# Shaping an antibody Fv against an mRNA interferase

The target was an mRNA interferase from the Parcubacteria group, possibly a single domain of the full protein. Its binding site combined strands, neighbouring loops and one face of a helix.

Target sequence: MPHIESYPKKGDIAWCTLNPIKGHEQSGLRPCVVISGSIFNQKTGTAVVCPITSKDKKDFYFRIVVETLTVKGFIMADQIRTVDWKERVIRIDGSVSVSALQKVYGTLSVLFDTV

Starting antibody Fv: VH: QVQLQESGPGLVAPSQSLSITCTVSGFSLTFYGVNWVRQPPGKGLEWLGMISYEGKTFYNSALKSRLSISKDNSKSQVFLKMNSLHTDDTARYYCAREEPLYLEYWGQGTTVTVSS VL: DIVLTQSPASLSASVGETVTITCRASGNIGLLLAWYQQKQGKSPQLLVYYAKMLADGVPSRFSGSGSGTQYSLKINSLQPDDFGSYYCQHLAPPKTFGGGTKLEIK

Computed backbone of the complex, before any changes:
Amino acid sequence: MPHIESYPKKGDIAWCTLNPIKGHEQSGLRPCVVISGSIFNQKTGTAVVCPITSKDKKDFYFRIVVETLTVKGFIMADQIRTVDWKERVIRIDGSVSVSALQKVYGTLSVLFDTV
Amino acid sequence: QVQLQESGPGLVAPSQSLSITCTVSGFSLTFYGVNWVRQPPGKGLEWLGMISYEGKTFYNSALKSRLSISKDNSKSQVFLKMNSLHTDDTARYYCAREEPLYLEYWGQGTTVTVSS
Amino acid sequence: DIVLTQSPASLSASVGETVTITCRASGNIGLLLAWYQQKQGKSPQLLVYYAKMLADGVPSRFSGSGSGTQYSLKINSLQPDDFGSYYCQHLAPPKTFGGGTKLEIK
């Protein structure tokens, strides 16, 4: 089974097999940004990720753009998922910039209405 | 390298129309929207409107009847048009890239003088 | 439309002092607020987004705080480069600006 051999690191672009939820949230192999800390990922065998999509989302204003050599789209910070990375992460395909990751955390703070 | 540059007429007579072009580089208008902001001499910033990456437009409520924002993705250009100019429309006009809502990258601005 | 009221409209301070600028919104804006600095003759520069997130390259002596209708920008240990005008902005369309605060040396 082609799975990654070491834990994903914060900011990694991880290709994940995601389970179906419902509605227009689809399963299958999708690029995701790892937003959980590297030590947490290592110790727990899990990672928190945000999927990346190229699809238009009407009336959603929190679009964080990702443009790498192989991945182009928007980070969906409102679709946080916890995954077992040994089971779900097939490969790592570079990482997002520190700036992009900070924008994800900023968006999460607004979504959670934290102080 | 993200850049925005405004190009406008400089001097315009009252009652005429203003057209300003924002030319962008280092990013694609298919992924980012653009905002227009002006600043009259010695006064504060005034938001005029924006165009989203999908082409949806939003306008300052007080100026909506006189404003039109459009773009050409293939030319990397965003256009501001303002009709029925008054001397009060004398200002420095800026375009800025839409981040998720906030404005991180700004052009240098172009001055438009509406003379009576 | 949300109205943003900044105070004070102008402020004089010395290098090394700490200042606070406030921005009051006419309704709850849910942390959707940014702060910009503008030096004379220059374009505005982003300092803070989403009320408290520091923009890339901005020194840590700047900080934003607040929630609901009340927001503040704090500048610790003023430097000569900090003098200029400061604006808050509501981040949902229509994206109104506050009236500005001019920060002058002395």

All structures and binding effects described here were computed, and none was measured. Residues were numbered sequentially along each chain, without an antibody numbering scheme.

In the starting model, the heavy chain covered target Y61 through V65 and F74, and formed salt bridges to target K103. The light chain lay along target G106, T107 and V110. Each mutant was built on and compared with the current lead, initially the starting design.

## Contacts across the strands and helix

Heavy-chain Y32->H, in CDR-H1, ranked about the same as the current lead and was not kept. The tyrosine had rested against target V65, while the histidine could not be placed reliably. A smaller aromatic ring may have been an adequate substitute.

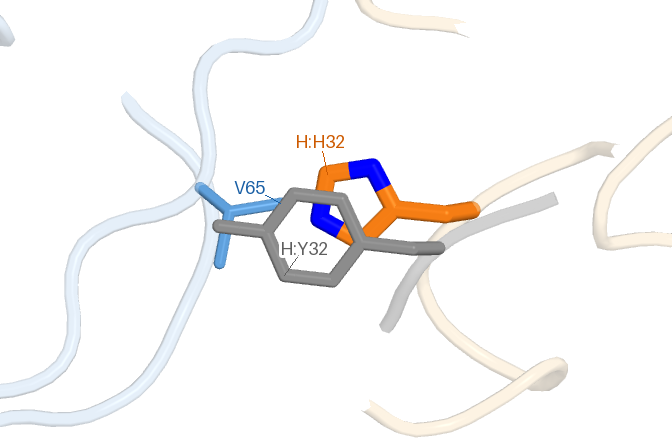
Heavy-chain Y32->H beside target V65, with the old side chain in gray, the new one in orange and the target in blue. Each close-up shows one of several predicted models, with close polar atoms joined by dashes; the description keeps to bonds found in a majority of the models.

Heavy-chain E99->L, in CDR-H3, was predicted to impair binding. The glutamate had formed a salt bridge with target K103. The leucine's position was uncertain, but an uncharged side chain could not have preserved that pairing, which probably accounted for the loss.

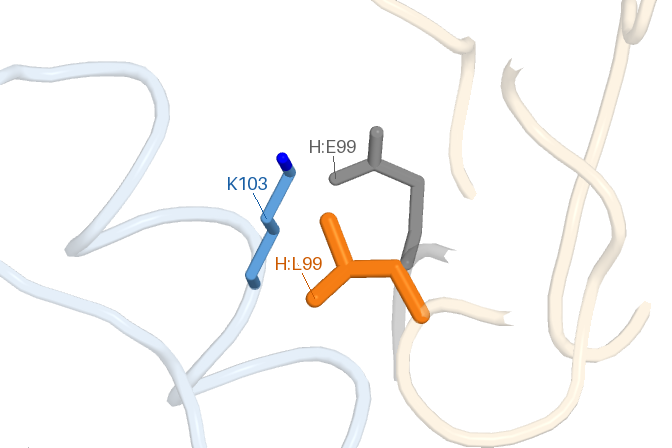
Heavy-chain E99->L with target K103.

Light-chain L31->F, in CDR-L1, ranked worse. The leucine had leaned on target D113, near the end of the target chain, and the phenylalanine had no dependable placement. A larger, rigid ring may have fitted this edge poorly.

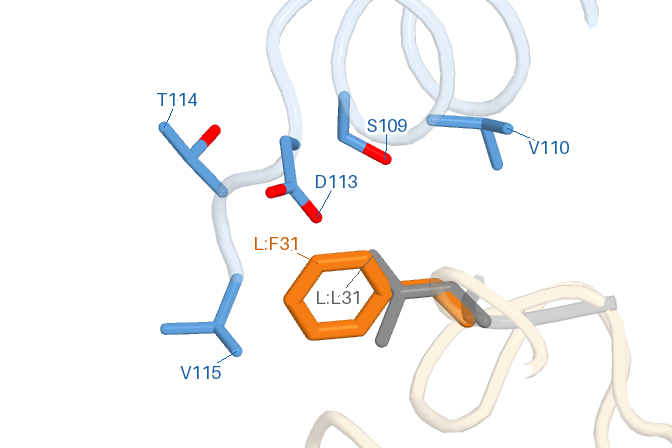
Light-chain L31->F with target V110, D113 and T114.

Heavy-chain Y32->V was a poorer predicted binder. Whether valine retained the tyrosine's contact with target V65 was unclear. Since histidine had been tolerated, the position seemed to favor the reach of a flat ring over a short, branched hydrophobic group.

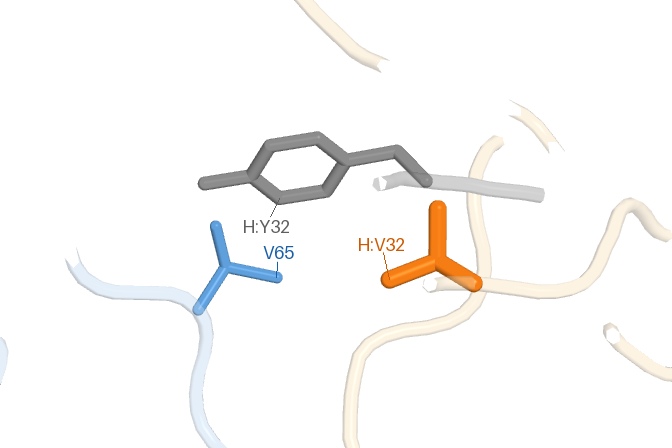
Heavy-chain Y32->V with target V65.

With light-chain Y50->I, in CDR-L2, the Fv was predicted to bind worse. The tyrosine had covered target G106, T107 and V110, where the glycine's lack of a side chain left room for a ring against the helix. Isoleucine, whose placement remained uncertain, probably could not cover that surface as well.

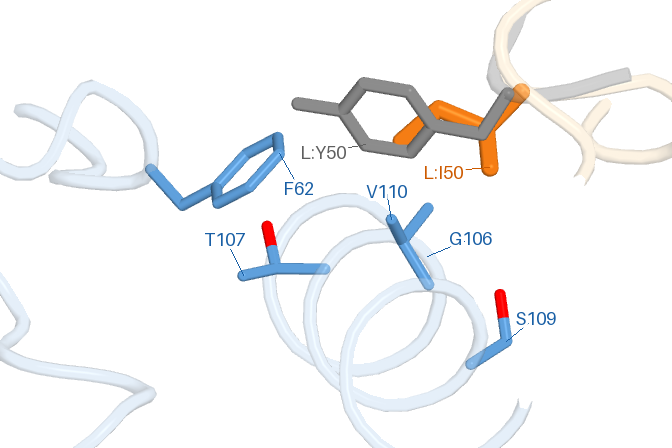
Light-chain Y50->I with target F62, G106, T107 and V110.

Heavy-chain L101->F, in CDR-H3, was predicted to diminish binding. The leucine had nestled against target Y61 and F62, but no reliable arrangement emerged for phenylalanine. Aromatic neighbours did not guarantee a place for another ring, perhaps because the space better matched leucine's shape.

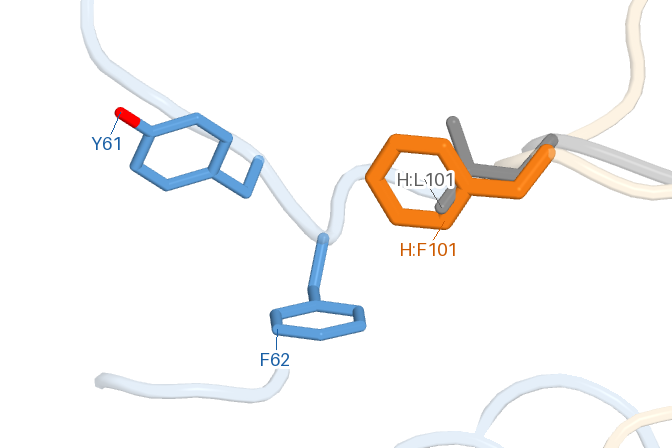
Heavy-chain L101->F with target Y61 and F62.

Light-chain L31->W ranked worse. The tryptophan could not be positioned with confidence where leucine had met target D113. Together with the phenylalanine mutant, this suggested little tolerance for bulky aromatics here, and the starting design remained the current lead.

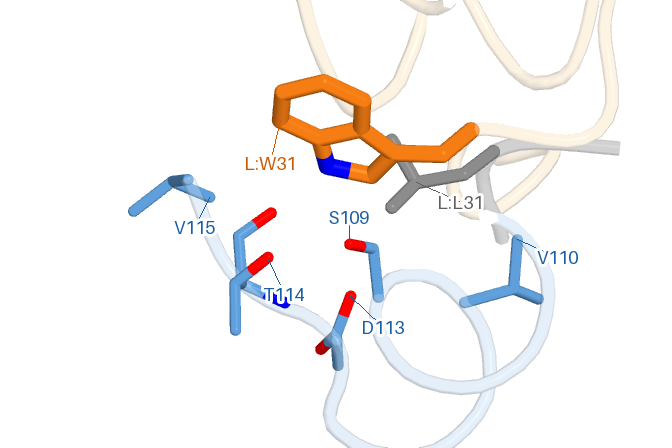
Light-chain L31->W with target V110, D113 and T114.

## The target loop at D56 and Y61

The double swap heavy-chain E54->D / light-chain A92->K was predicted to improve binding and became the current lead. In CDR-H2, glutamate and aspartate alike only grazed target D56. In CDR-L3, the alanine had made no lasting contact, whereas the lysine lay against target Y61. Lysine's long hydrocarbon stem plausibly suited that ring, but neither swap was tested alone, so neither could be given the credit.

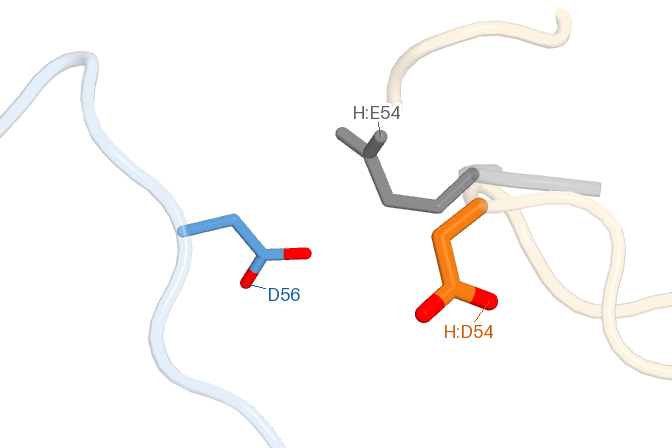
Heavy-chain E54->D with target D56.

## The heavy chain around target K103 and V65

Heavy-chain Y102->D, in CDR-H3, ranked far worse. The tyrosine had only brushed target K103, and the aspartate's position was unresolved. So slight a contact did not explain so large a loss. One possibility was that another negative charge near heavy-chain E99 and E104 disturbed the loop, despite the nearby target lysine.

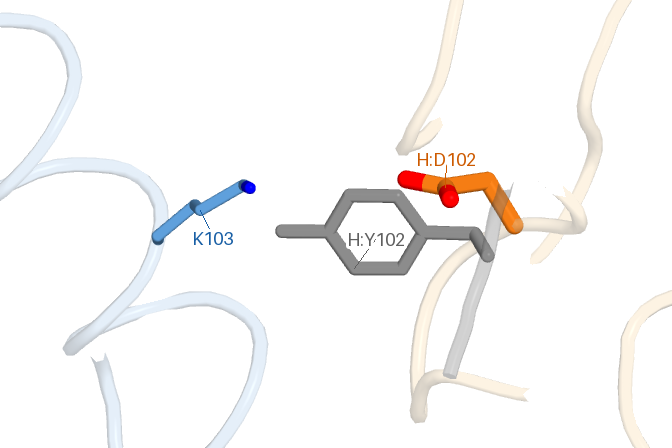
Heavy-chain Y102->D with target K103.

Heavy-chain F31->W, in CDR-H1, was a much poorer predicted binder. In the current lead, the phenylalanine sat among target V65, K72 and F74, a largely nonpolar patch on the strands. Tryptophan had no well-defined placement, and its double ring may have been too large for the patch.

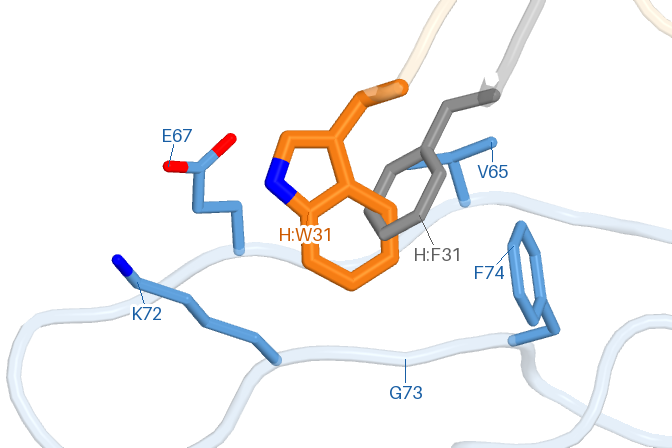
Heavy-chain F31->W with target V65, K72 and F74.

Heavy-chain Y102->I was predicted to boost binding greatly and was carried forward. Like the tyrosine, isoleucine made only glancing contact with target K103. The gains over the previous lead appeared nearby: heavy-chain E99 now pressed against target V65, and heavy-chain P100 against target I64 and K103. Given the aspartate result, a compact hydrophobic residue here may have helped seat the rest of CDR-H3.

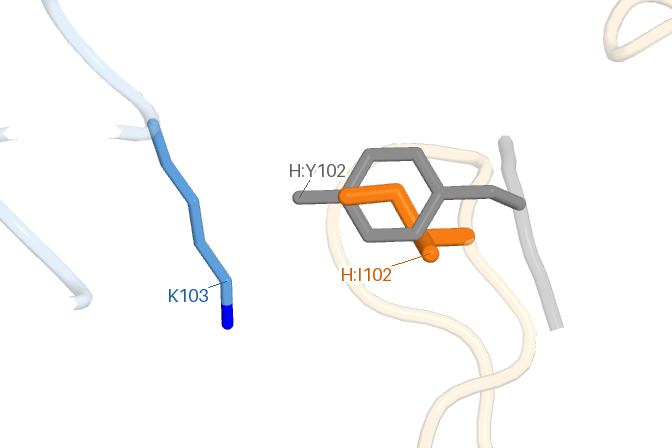
Heavy-chain Y102->I with target K103.

## The target loop from D56 to R63

Heavy-chain D54->Y left predicted binding about unchanged and was not kept. In the current lead, the aspartate lay close to the similarly charged target D56, whereas tyrosine contacted target K58. Trading an apparent repulsion for a new contact thus brought no clear benefit, and the contacts alone did not say why.

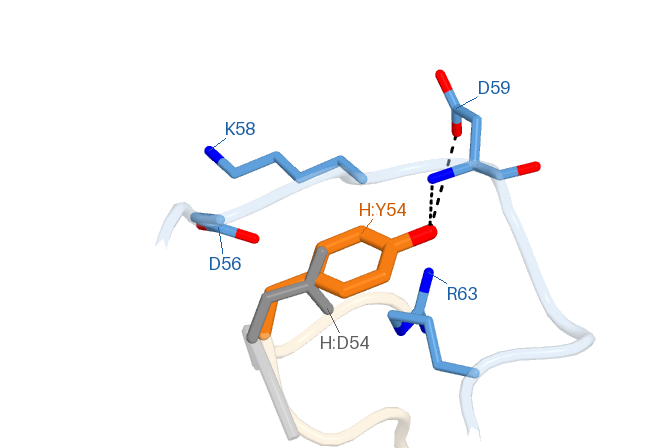
Heavy-chain D54->Y with target D56, K58, D59 and R63.

Heavy-chain P100->S, in CDR-H3, ranked better and became the current lead. The proline had touched target F62, I64 and K103. Serine kept the F62 contact and formed a hydrogen bond between its own backbone and that of target R63, while heavy-chain F31 regained contact with target K72. Removing proline's ring freed the backbone and supplied an amide hydrogen, either of which may have allowed the main chains to pair.

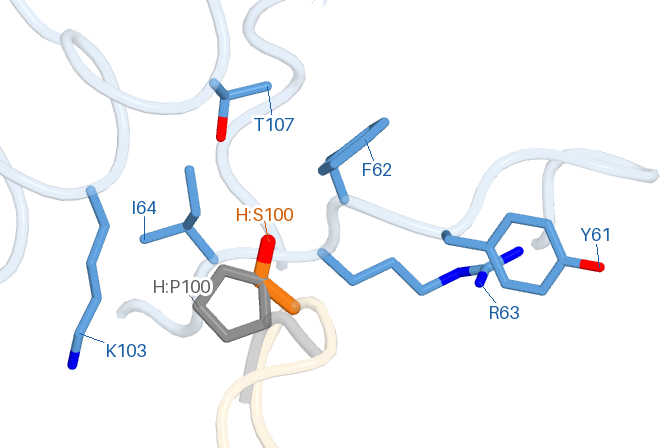
Heavy-chain P100->S with target F62, R63, I64 and K103.

## The light chain along the helix

Light-chain Y50->F was predicted to bind about as well as the current lead, so tyrosine stayed. Both rings covered target F62, G106, T107 and V110, and the mutant added a hydrogen bond from heavy-chain S100 to the backbone of target R63. Read alongside the isoleucine mutant, this suggested that the ring mattered and its hydroxyl was dispensable.

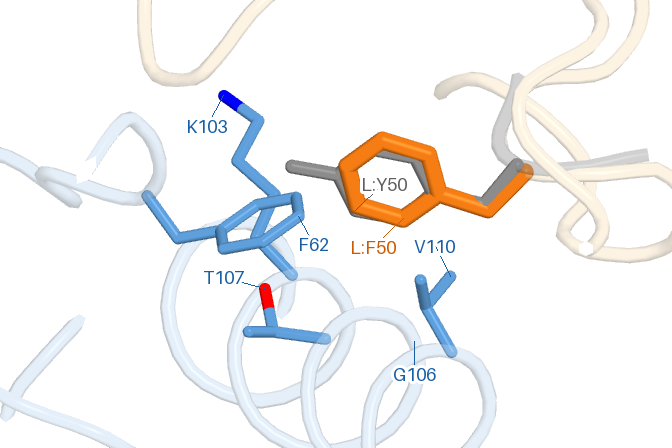
Light-chain Y50->F with target F62, G106, T107 and V110.

Light-chain G30->R, in CDR-L1, ranked about level with the current lead and was not adopted. Glycine had scarcely reached target V110, and arginine did no more, so its length and charge apparently found no partner.

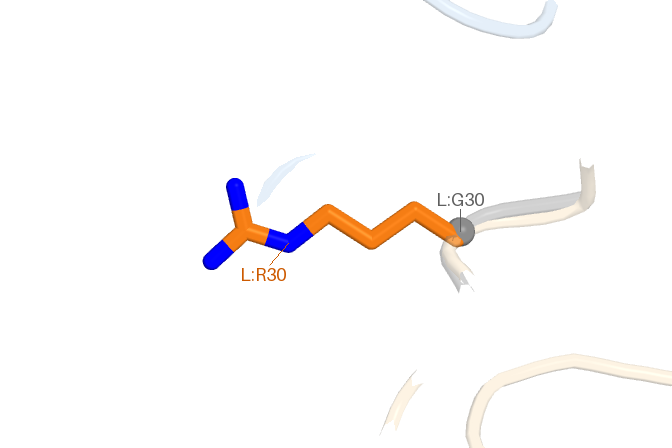
Light-chain G30->R, with no target residue near enough to be drawn.

Light-chain G30->Y made little difference to predicted binding and was also left behind. Where glycine had skimmed target V110, tyrosine rested on target T114. A contact so close to the target's chain end may have been too peripheral to matter.

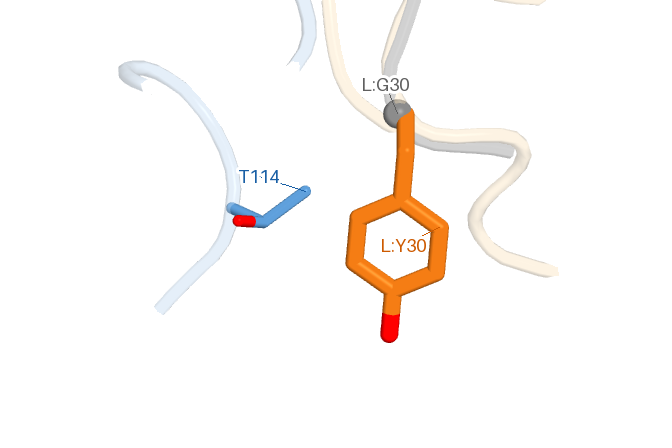
Light-chain G30->Y with target T114.

## CDR-H2 between target D56 and R63

Heavy-chain Y53->R ranked about the same and was not retained. The tyrosine had hydrogen-bonded to target D56 and lain against target R63 and F74. Arginine contacted all three and formed a salt bridge with D56, but also brought its positive charge near R63, so attraction and repulsion may have cancelled. New hydrogen bonds to target Q102, from light-chain Y49 and the backbone of light-chain L54, did not tip the balance.

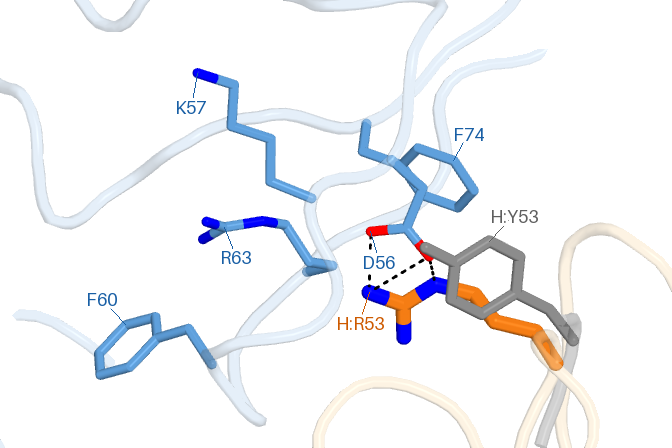
Heavy-chain Y53->R with target D56, R63 and F74.

## The interface as a whole

The best design carried heavy-chain E54->D / P100->S / Y102->I and light-chain A92->K. It ranked far better than the start, and its interface was predicted with confidence.

Final sequence: VH: QVQLQESGPGLVAPSQSLSITCTVSGFSLTFYGVNWVRQPPGKGLEWLGMISYDGKTFYNSALKSRLSISKDNSKSQVFLKMNSLHTDDTARYYCAREESLILEYWGQGTTVTVSS VL: DIVLTQSPASLSASVGETVTITCRASGNIGLLLAWYQQKQGKSPQLLVYYAKMLADGVPSRFSGSGSGTQYSLKINSLQPDDFGSYYCQHLKPPKTFGGGTKLEIK

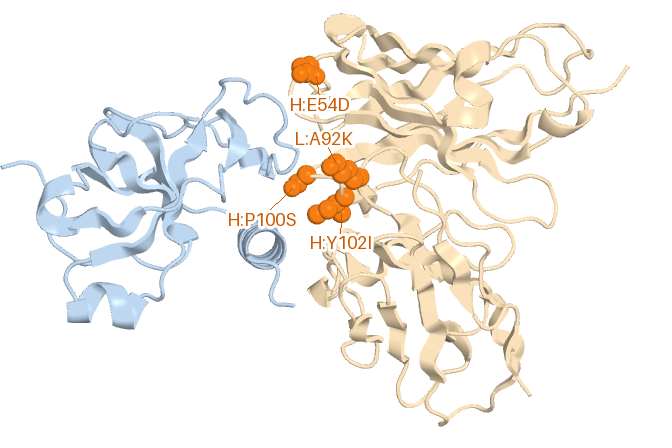
The final complex, with the target in pale blue, the binder in pale orange and the side chains that differ from the start as orange spheres.

The predictions favored a binder centred on CDR-H3. Acidic heavy-chain E99 and E104 paired with target K103, and heavy-chain L101 fitted against target Y61 and F62. Serine at heavy-chain 100 offered backbone pairing with target R63, while heavy-chain 102 did best with isoleucine, which in the final model rested against target K103.

Around this centre, the predictions favored single aromatic rings: heavy-chain F31 and Y32 on the strands, and tyrosine or phenylalanine at light-chain 50 over the helix. Light-chain K92 reached target Y61, although its benefit was seen only together with heavy-chain D54. Heavy-chain 53 and 54 and light-chain 30 tolerated the single swaps tried, without gain.

The changes the predictions argued against were larger aromatics at heavy-chain 31 and 101 or light-chain 31, branched aliphatic replacements for the rings at heavy-chain 32 and light-chain 50, loss of the acid at heavy-chain 99, and aspartate at heavy-chain 102.